User: The target is a BolA-like protein: MSRIERIQEKLSVLKPHFQEIIDESYKHASHYDGIHSHIKIRIAAETLQGKSLIVSHRTINNLLADEFNSGLHALSIEVI
The starting nanobody, numbered sequentially along its chain: EVQLVESGGGLVQAGGSLRLSCVASGITVEDSLLAWYRQPPGNERDWVATILEDLTVYADSVKGRFTVSRDNAKNTLYLQMNSLEPEDTATYYCWDPWDNIWGQGTLVTVSS

The predicted pose of the binder on its target:
Amino acid sequence: MSRIERIQEKLSVLKPHFQEIIDESYKHASHYDGIHSHIKIRIAAETLQGKSLIVSHRTINNLLADEFNSGLHALSIEVI
Amino acid sequence: EVQLVESGGGLVQAGGSLRLSCVASGITVEDSLLAWYRQPPGNERDWVATILEDLTVYADSVKGRFTVSRDNAKNTLYLQMNSLEPEDTATYYCWDPWDNIWGQGTLVTVSS
């Protein structure tokens, strides 16, 4: 599975009614790349409603912890 | 006060099975987002599985071999581990990301 597909599968536990996973690796090509090394996630889910941004970010970062061990360099999260 | 206590670890032969327990207090397992992690000796913690309500997602390395379940009456989360391999050797932790509470861990050793 690709990184994008793995992220989609892991985020499904949150039952999002909206999610968008955006590859931003091209914005950092001057340093060095890896396919999908810089990812932005936009997500809306009832399971995150009422949680602080800190809690929501911690939840998503930990769902994706394996990706940071396998080449994800940066993750940006927007909770809608 | 949220507390998570893992148990059920031990020594098991490759190909064997083991069930881990995570007893919770201060939260209701039925309504909580909870995760299993493992830390192989000398390595970082690796994600294993996450459960919320009726949905569970698994790391690729354990998919099809490990199953998360709950006993709501005992407020307990389980990890059923089948077809164990030496690479599954680790200290296993349950984690409550919403409260940022970890259990103390339970050691699983898989011998060949």

All structures and binding effects here are computed predictions, with no measurements behind them.

The binder's CDR2 residue Leu55 rests against the target's Val13 and Lys15. What does valine in place of Leu55 do to affinity?

Model: It raises predicted affinity, and this variant becomes the template. Valine keeps the Val13 contact and gives up Lys15. A shorter, less flexible side chain may fit this hydrophobic spot more easily.

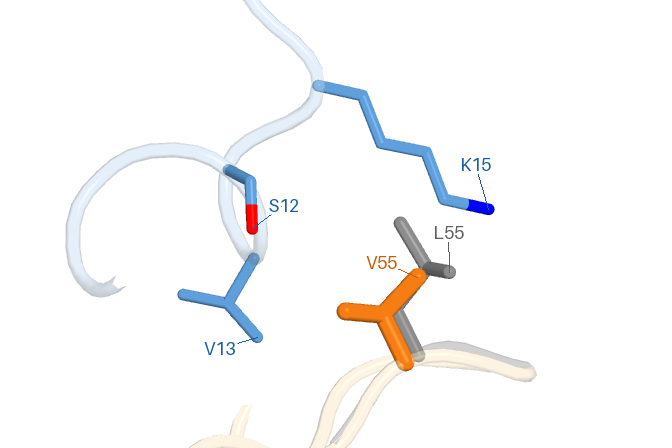
Valine in place of Leu55 near target Ser12, Val13 and Lys15, with the old side chain gray, the new orange and the target blue. Throughout, dashed lines are the polar contacts of just the one model drawn; some don't hold up in repeat predictions, and the text doesn't count them.

User: Binder Val55 touches target Val13, binder Val57 touches Lys10 and Val13, and CDR3's Trp98 touches the target's Thr47, Lys51 and Val55. Predict the consequence of aspartate in place of Val55, leucine in place of Val57 and leucine in place of Trp98.

Model: Probably far weaker engagement, so the template stays. No reliable bound arrangement emerges. A charge beside hydrophobic Val13 could be costly, but the edits' effects cannot be separated.

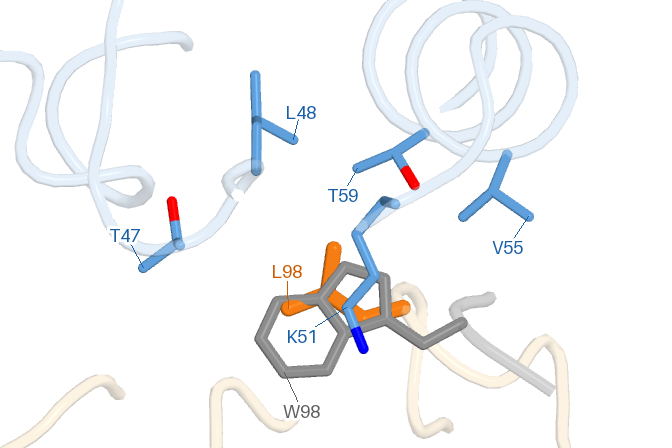
Leucine in place of Trp98, with target Thr47, Lys51 and Val55.

User: Would alanine in place of Val57 alone, at that contact with target Lys10 and Val13, be a step backward?

Model: Yes, predicted binding worsens. Alanine keeps Lys10 but loses Val13, although binder Leu33 picks up target Thr59. A methyl group seems too small to cover the hydrophobic patch.

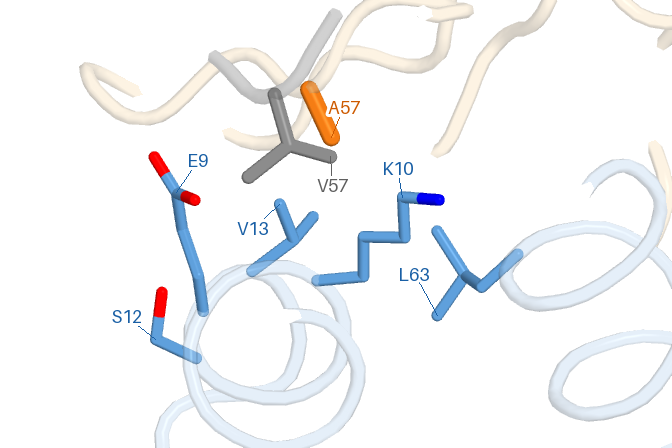
Alanine in place of Val57, with target Lys10 and Val13.

User: In the binder, CDR1's Leu33 grazes target Leu14 and Thr59, Tyr58 grazes Lys10, and Pro97's backbone hydrogen-bonds to Arg58. I need at least the template's affinity. Does glycine in place of both Leu33 and Pro97, with phenylalanine in place of Tyr58, clear that bar?

Model: No, it is predicted to fall far short, with no dependable placement on the target. The glycines may loosen the binding loops, though no single edit can be blamed.

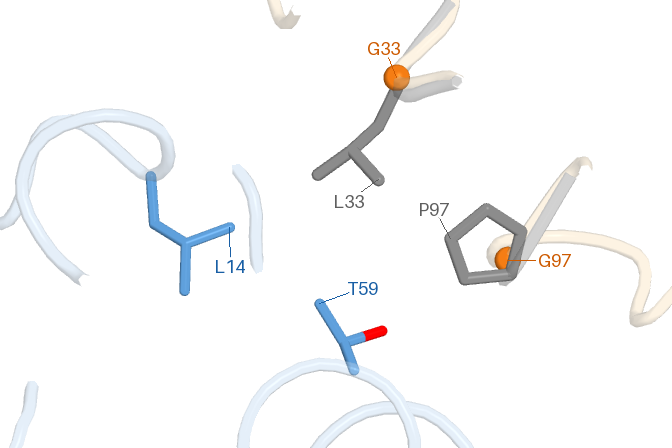
Glycine in place of Pro97 and Leu33, laid onto the template's pose, with target Leu14 and Thr59.

User: Does valine in place of Pro97, the binder residue whose backbone bonds to target Arg58, give better affinity than the template has?

Model: Yes, better predicted affinity, making this the new template. Valine keeps the bond and nestles against target Arg58 and Asn62. Binder Leu33 gains target Thr59, Trp47 gains Ala65, and Thr50 hydrogen-bonds to Asn62, while binder Tyr37 loses its packing there. Valine probably fits this helix face better than the proline ring.

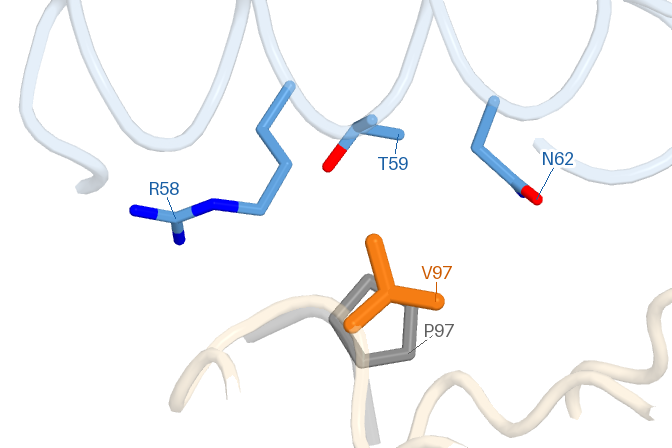
Valine in place of Pro97, with target Arg58, Thr59 and Asn62.

User: CDR3's Asn100 lies against target Arg58. Is tryptophan in place of Asn100 an upgrade or a downgrade?

Model: A large predicted downgrade. Tryptophan still touches Arg58, but binder Trp47 loses target Ala65, Thr50 loses its bond to Asn62, and Val57 loses Lys10. In this template, accommodating the ring may disturb the rest of the interface.

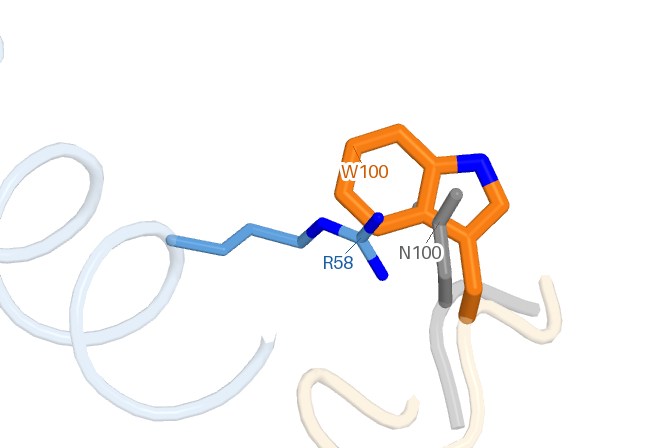
Tryptophan in place of Asn100, with target Arg58.

User: Binder Leu52 touches target Thr47, Trp95 touches Arg58 and Asn62, and Asn100 touches Arg58. What do phenylalanine in place of Leu52, asparagine in place of Trp95 and tryptophan in place of Asn100 do to affinity?

Model: They raise predicted affinity greatly, and all are carried into the template. Phe52 spans target Lys15, Glu46 and Thr47, Asn95 makes no lasting contact, and Trp100 lies against Arg58. Binder Leu33 moves from target Thr59 to Leu14, Trp47 trades Ala65 and Asp66 for Leu63, and Tyr37 settles against Asn62 again.

Since Trp100 hurt alone, context matters. Removing Trp95 may make room for it, or the broader Phe52 contact may outweigh its cost.

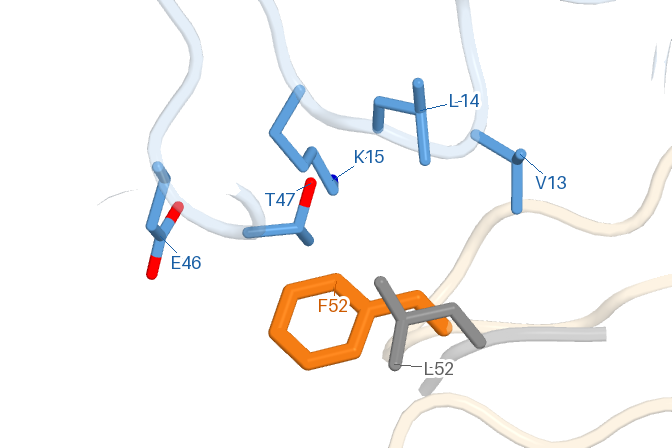
Phenylalanine in place of Leu52, with target Lys15, Glu46 and Thr47.

User: CDR2's Tyr58 only brushes target Lys10. Predict the consequence of threonine in place of Tyr58.

Model: Probably no change in engagement, and the template keeps tyrosine. Threonine brushes Lys10 just as lightly, suggesting the ring contributes little.

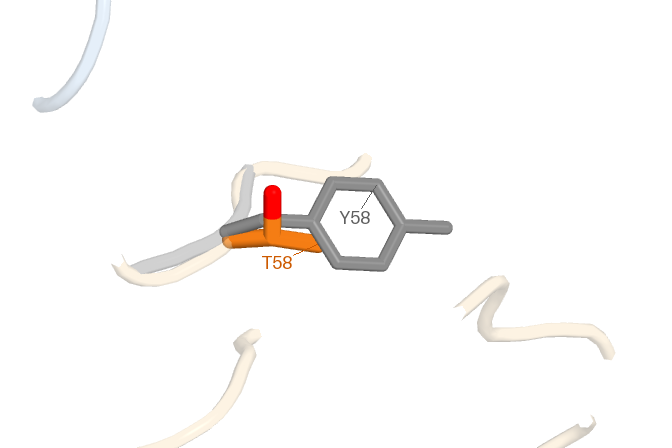
Threonine in place of Tyr58, with no target residue close enough to draw.

User: Binder Val57 sits against target Lys10 and Val13. Would isoleucine in place of Val57 be a step backward?

Model: Yes, modelled binding worsens. Isoleucine keeps both partners and adds target Leu63, and binder Asp60 is no longer close to the like-charged target Glu67. These contacts don't explain the loss. With alanine also worse, the site may be sized for valine.

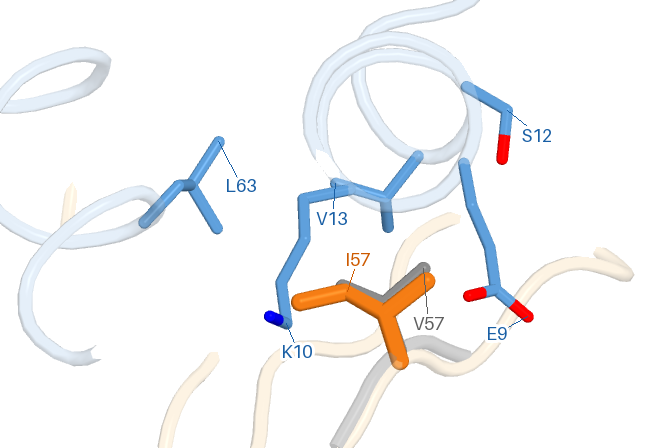
Isoleucine in place of Val57, with target Lys10, Val13 and Leu63.

User: Binder Phe52 covers target Lys15, Glu46 and Thr47. Does tyrosine in place of Phe52 at least equal the template?

Model: Yes, it is predicted to match it, so phenylalanine stays. Tyrosine keeps those contacts and hydrogen-bonds to Glu46. That bond may only repay the cost of taking the polar groups out of water.

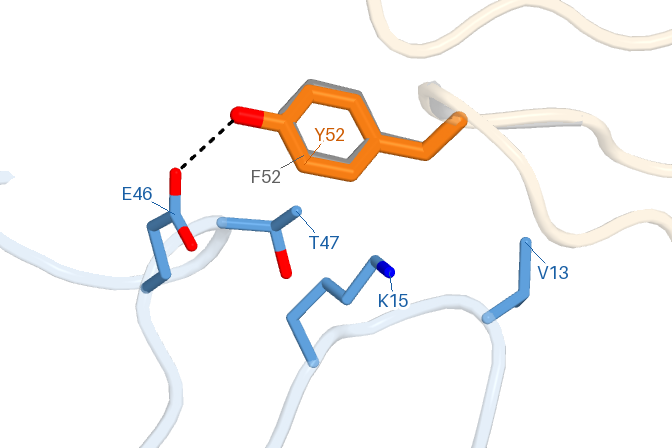
Tyrosine in place of Phe52, with target Lys15, Glu46 and Thr47.

User: Binder Thr50 touches target Val13 and Leu63, Val57 touches Lys10 and Val13, and Val97 now touches Thr59. Do serine in place of Thr50, alanine in place of Val57 and leucine in place of Val97 give better affinity?

Model: No, much poorer predicted affinity. Ser50 loses target Leu63, Ala57 touches only Glu9, and Leu97 shifts to Asn62 and Leu63. Neighboring contacts rearrange too, with binder Leu33 trading target Leu14 for Val13. Thinner hydrophobic packing is a plausible cause, and Ala57 already hurt an earlier template alone.

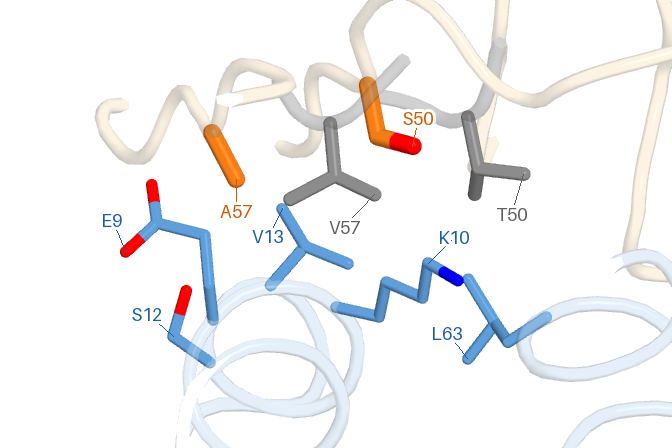
Alanine in place of Val57 and serine in place of Thr50, with target Glu9, Lys10, Val13 and Leu63.

User: Binder Trp98 touches target Thr47 and Lys51 and hydrogen-bonds to Thr47's backbone. Is leucine in place of Trp98 an upgrade or a downgrade?

Model: Neither; the prediction is a sideways move, and tryptophan stays. Leucine keeps only Lys51, while binder Glu53 is no longer close to the like-charged target Glu46. The ring's bond appears dispensable, or that relief offsets its loss.

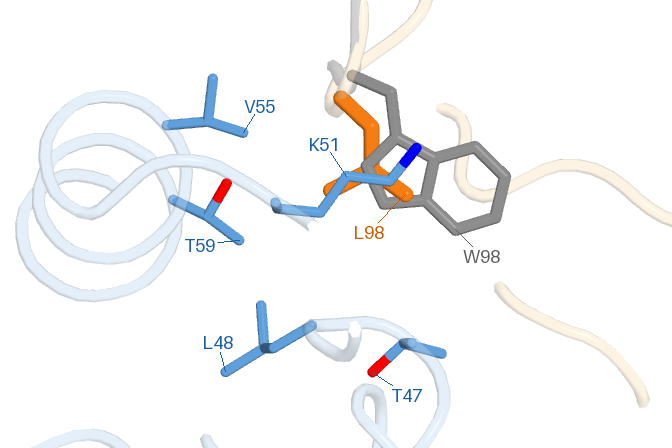
Leucine in place of Trp98, with target Thr47 and Lys51.

User: Binder Val55 touches target Val13, Val97 touches Thr59, and Trp98 touches Thr47 and Lys51. What do isoleucine in place of Val55, leucine in place of Val97 and phenylalanine in place of Trp98 do to affinity?

Model: They lower predicted affinity sharply. Ile55 adds target Ser12 and Lys15, and Leu97 keeps Thr59. Phe98 loses the hydrogen bond but adds the target's Leu48 and Val55. The broader contact doesn't explain the drop, though enlarging the valines might crowd the fit.

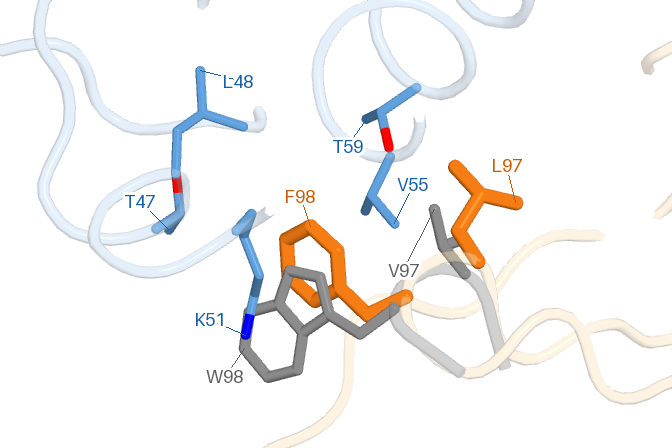
Phenylalanine in place of Trp98 and leucine in place of Val97, with target Thr47, Leu48, Lys51, Val55 and Thr59.

User: CDR2's Glu53 forms a salt bridge with target Lys15 but sits near the negative Glu46. Predict the consequence of serine in place of Glu53.

Model: Probably no change in engagement, so glutamate stays. Serine only skims Lys15. Losing the attraction and the repulsion together may cancel out.

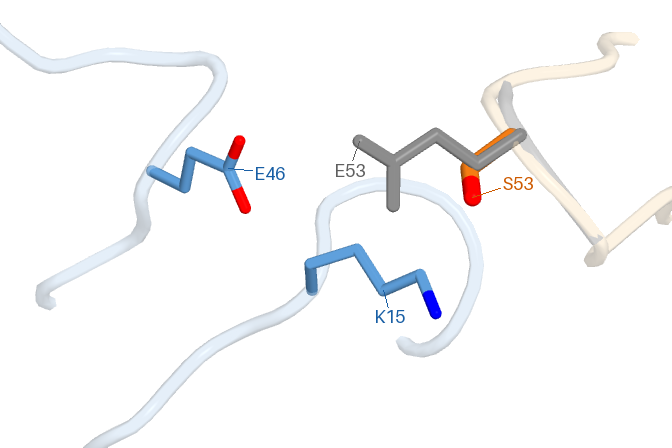
Serine in place of Glu53, with target Lys15 and Glu46.

User: Binder Asp54 also forms a salt bridge with target Lys15. Would serine in place of Asp54 be a step backward?

Model: No, the prediction is more like standing still, and the template is unchanged. Serine makes no persistent contact, and binder Glu53 no longer rests against Lys15. The lost bridge probably adds little, as is common for charge pairs exposed to water.

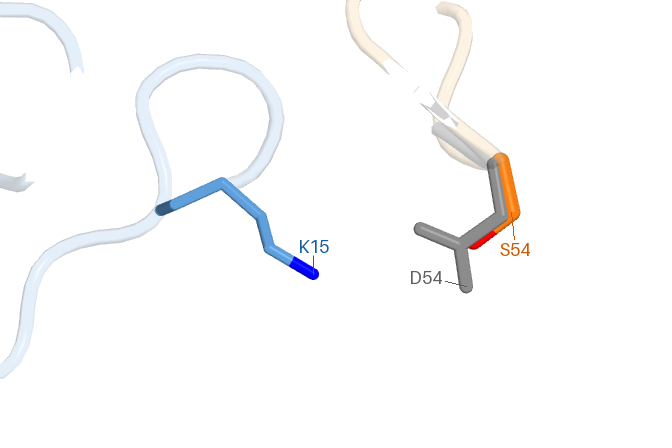
Serine in place of Asp54, with target Lys15.

User: Binder Val55 touches target Val13, Trp98 touches Thr47 and Lys51, and Trp100 touches Arg58. Does a variant with glycine in place of Val55, phenylalanine in place of Trp98 and asparagine in place of Trp100 at least equal the template?

Model: No, it is expected to fall far short, and the binder shifts on the target. Gly55 has no stable contact. Phe98 meets the target's Lys51 and Val55 and makes a backbone bond to Arg58, which Asn100 still touches. Binder Leu33, Tyr37 and Trp47 lose packing against target Leu14, Asn62 and Lys10, respectively. Giving up hydrophobic contact in both CDR2 and CDR3 may unseat the binder.

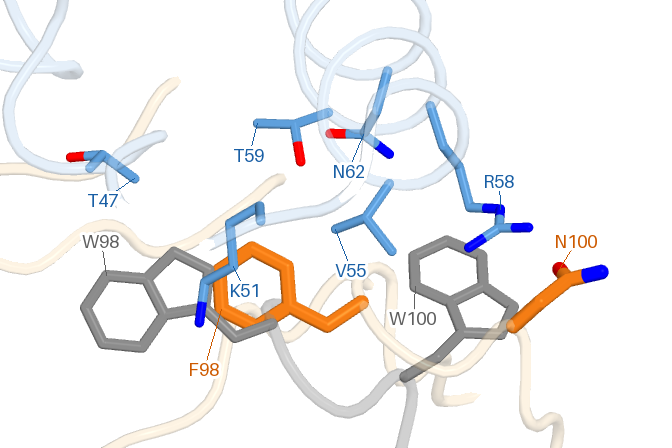
Phenylalanine in place of Trp98 and asparagine in place of Trp100, with target Thr47, Lys51, Val55 and Arg58.

User: Binder Asp54 pairs with target Lys15, Tyr58 brushes Lys10, and Trp98 touches Thr47 and Lys51. Do asparagine in place of Asp54, arginine in place of Tyr58 and tyrosine in place of Trp98 give better affinity?

Model: No, about equal predicted affinity, so the template stands. Asn54 hydrogen-bonds to target Lys15, and the new arginine hardly reaches Lys10. Tyr98 keeps tryptophan's contacts and, like binder Val97, gains a backbone bond to target Arg58. This fits the tolerance each position showed singly.

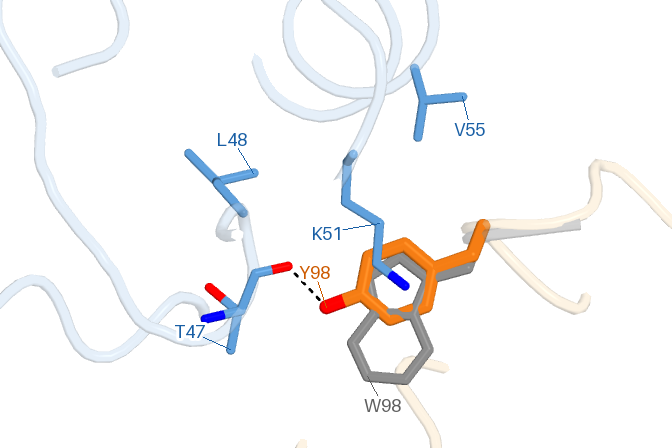
Tyrosine in place of Trp98, with target Thr47 and Lys51.

User: Which design is best overall, and what does this target want from a binder?

Model: The best carries Phe52, Val55, Asn95, Val97 and Trp100. It is predicted to bind far better than the starting nanobody, with a confidently modelled interface.

Its sequence: EVQLVESGGGLVQAGGSLRLSCVASGITVEDSLLAWYRQPPGNERDWVATIFEDVTVYADSVKGRFTVSRDNAKNTLYLQMNSLEPEDTATYYCNDVWDWIWGQGTLVTVSS

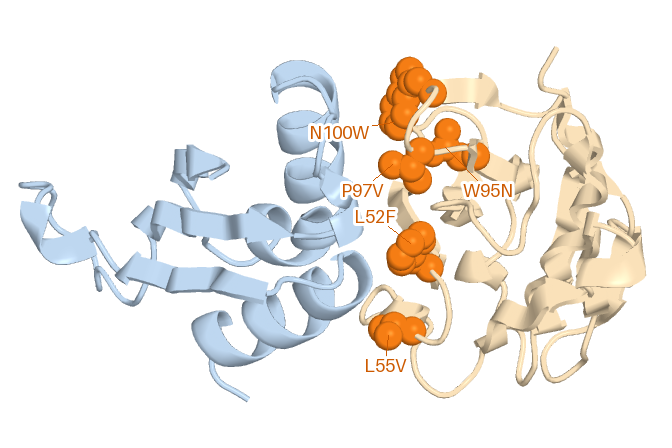
The final complex, with the target pale blue, the binder pale orange and the changed side chains as orange spheres.

The predictions favor compact hydrophobic side chains against the target's helices: valine at binder positions 55 and 57 around target Val13, and at 97 by Thr59. In the model, binder Leu33, Trp47 and Thr50 extend this packing to target Leu14 and Leu63, while Tyr37 hydrogen-bonds to Asn62.

At binder position 52, phenylalanine and tyrosine serve equally across target Lys15, Glu46 and Thr47. Tryptophan at 100, against target Arg58, is favored only in the company of Phe52 and Asn95. Binder positions 53, 54, 58 and 98 are more forgiving, and neither salt bridge to target Lys15 seems essential by itself.

The predictions argue against shrinking or enlarging binder Val57 and against adding Trp100 alone. Combinations that put glycine, aspartate or isoleucine at 55, glycine or leucine at 97, or phenylalanine at 98 are also disfavored, though those edits cannot be judged individually.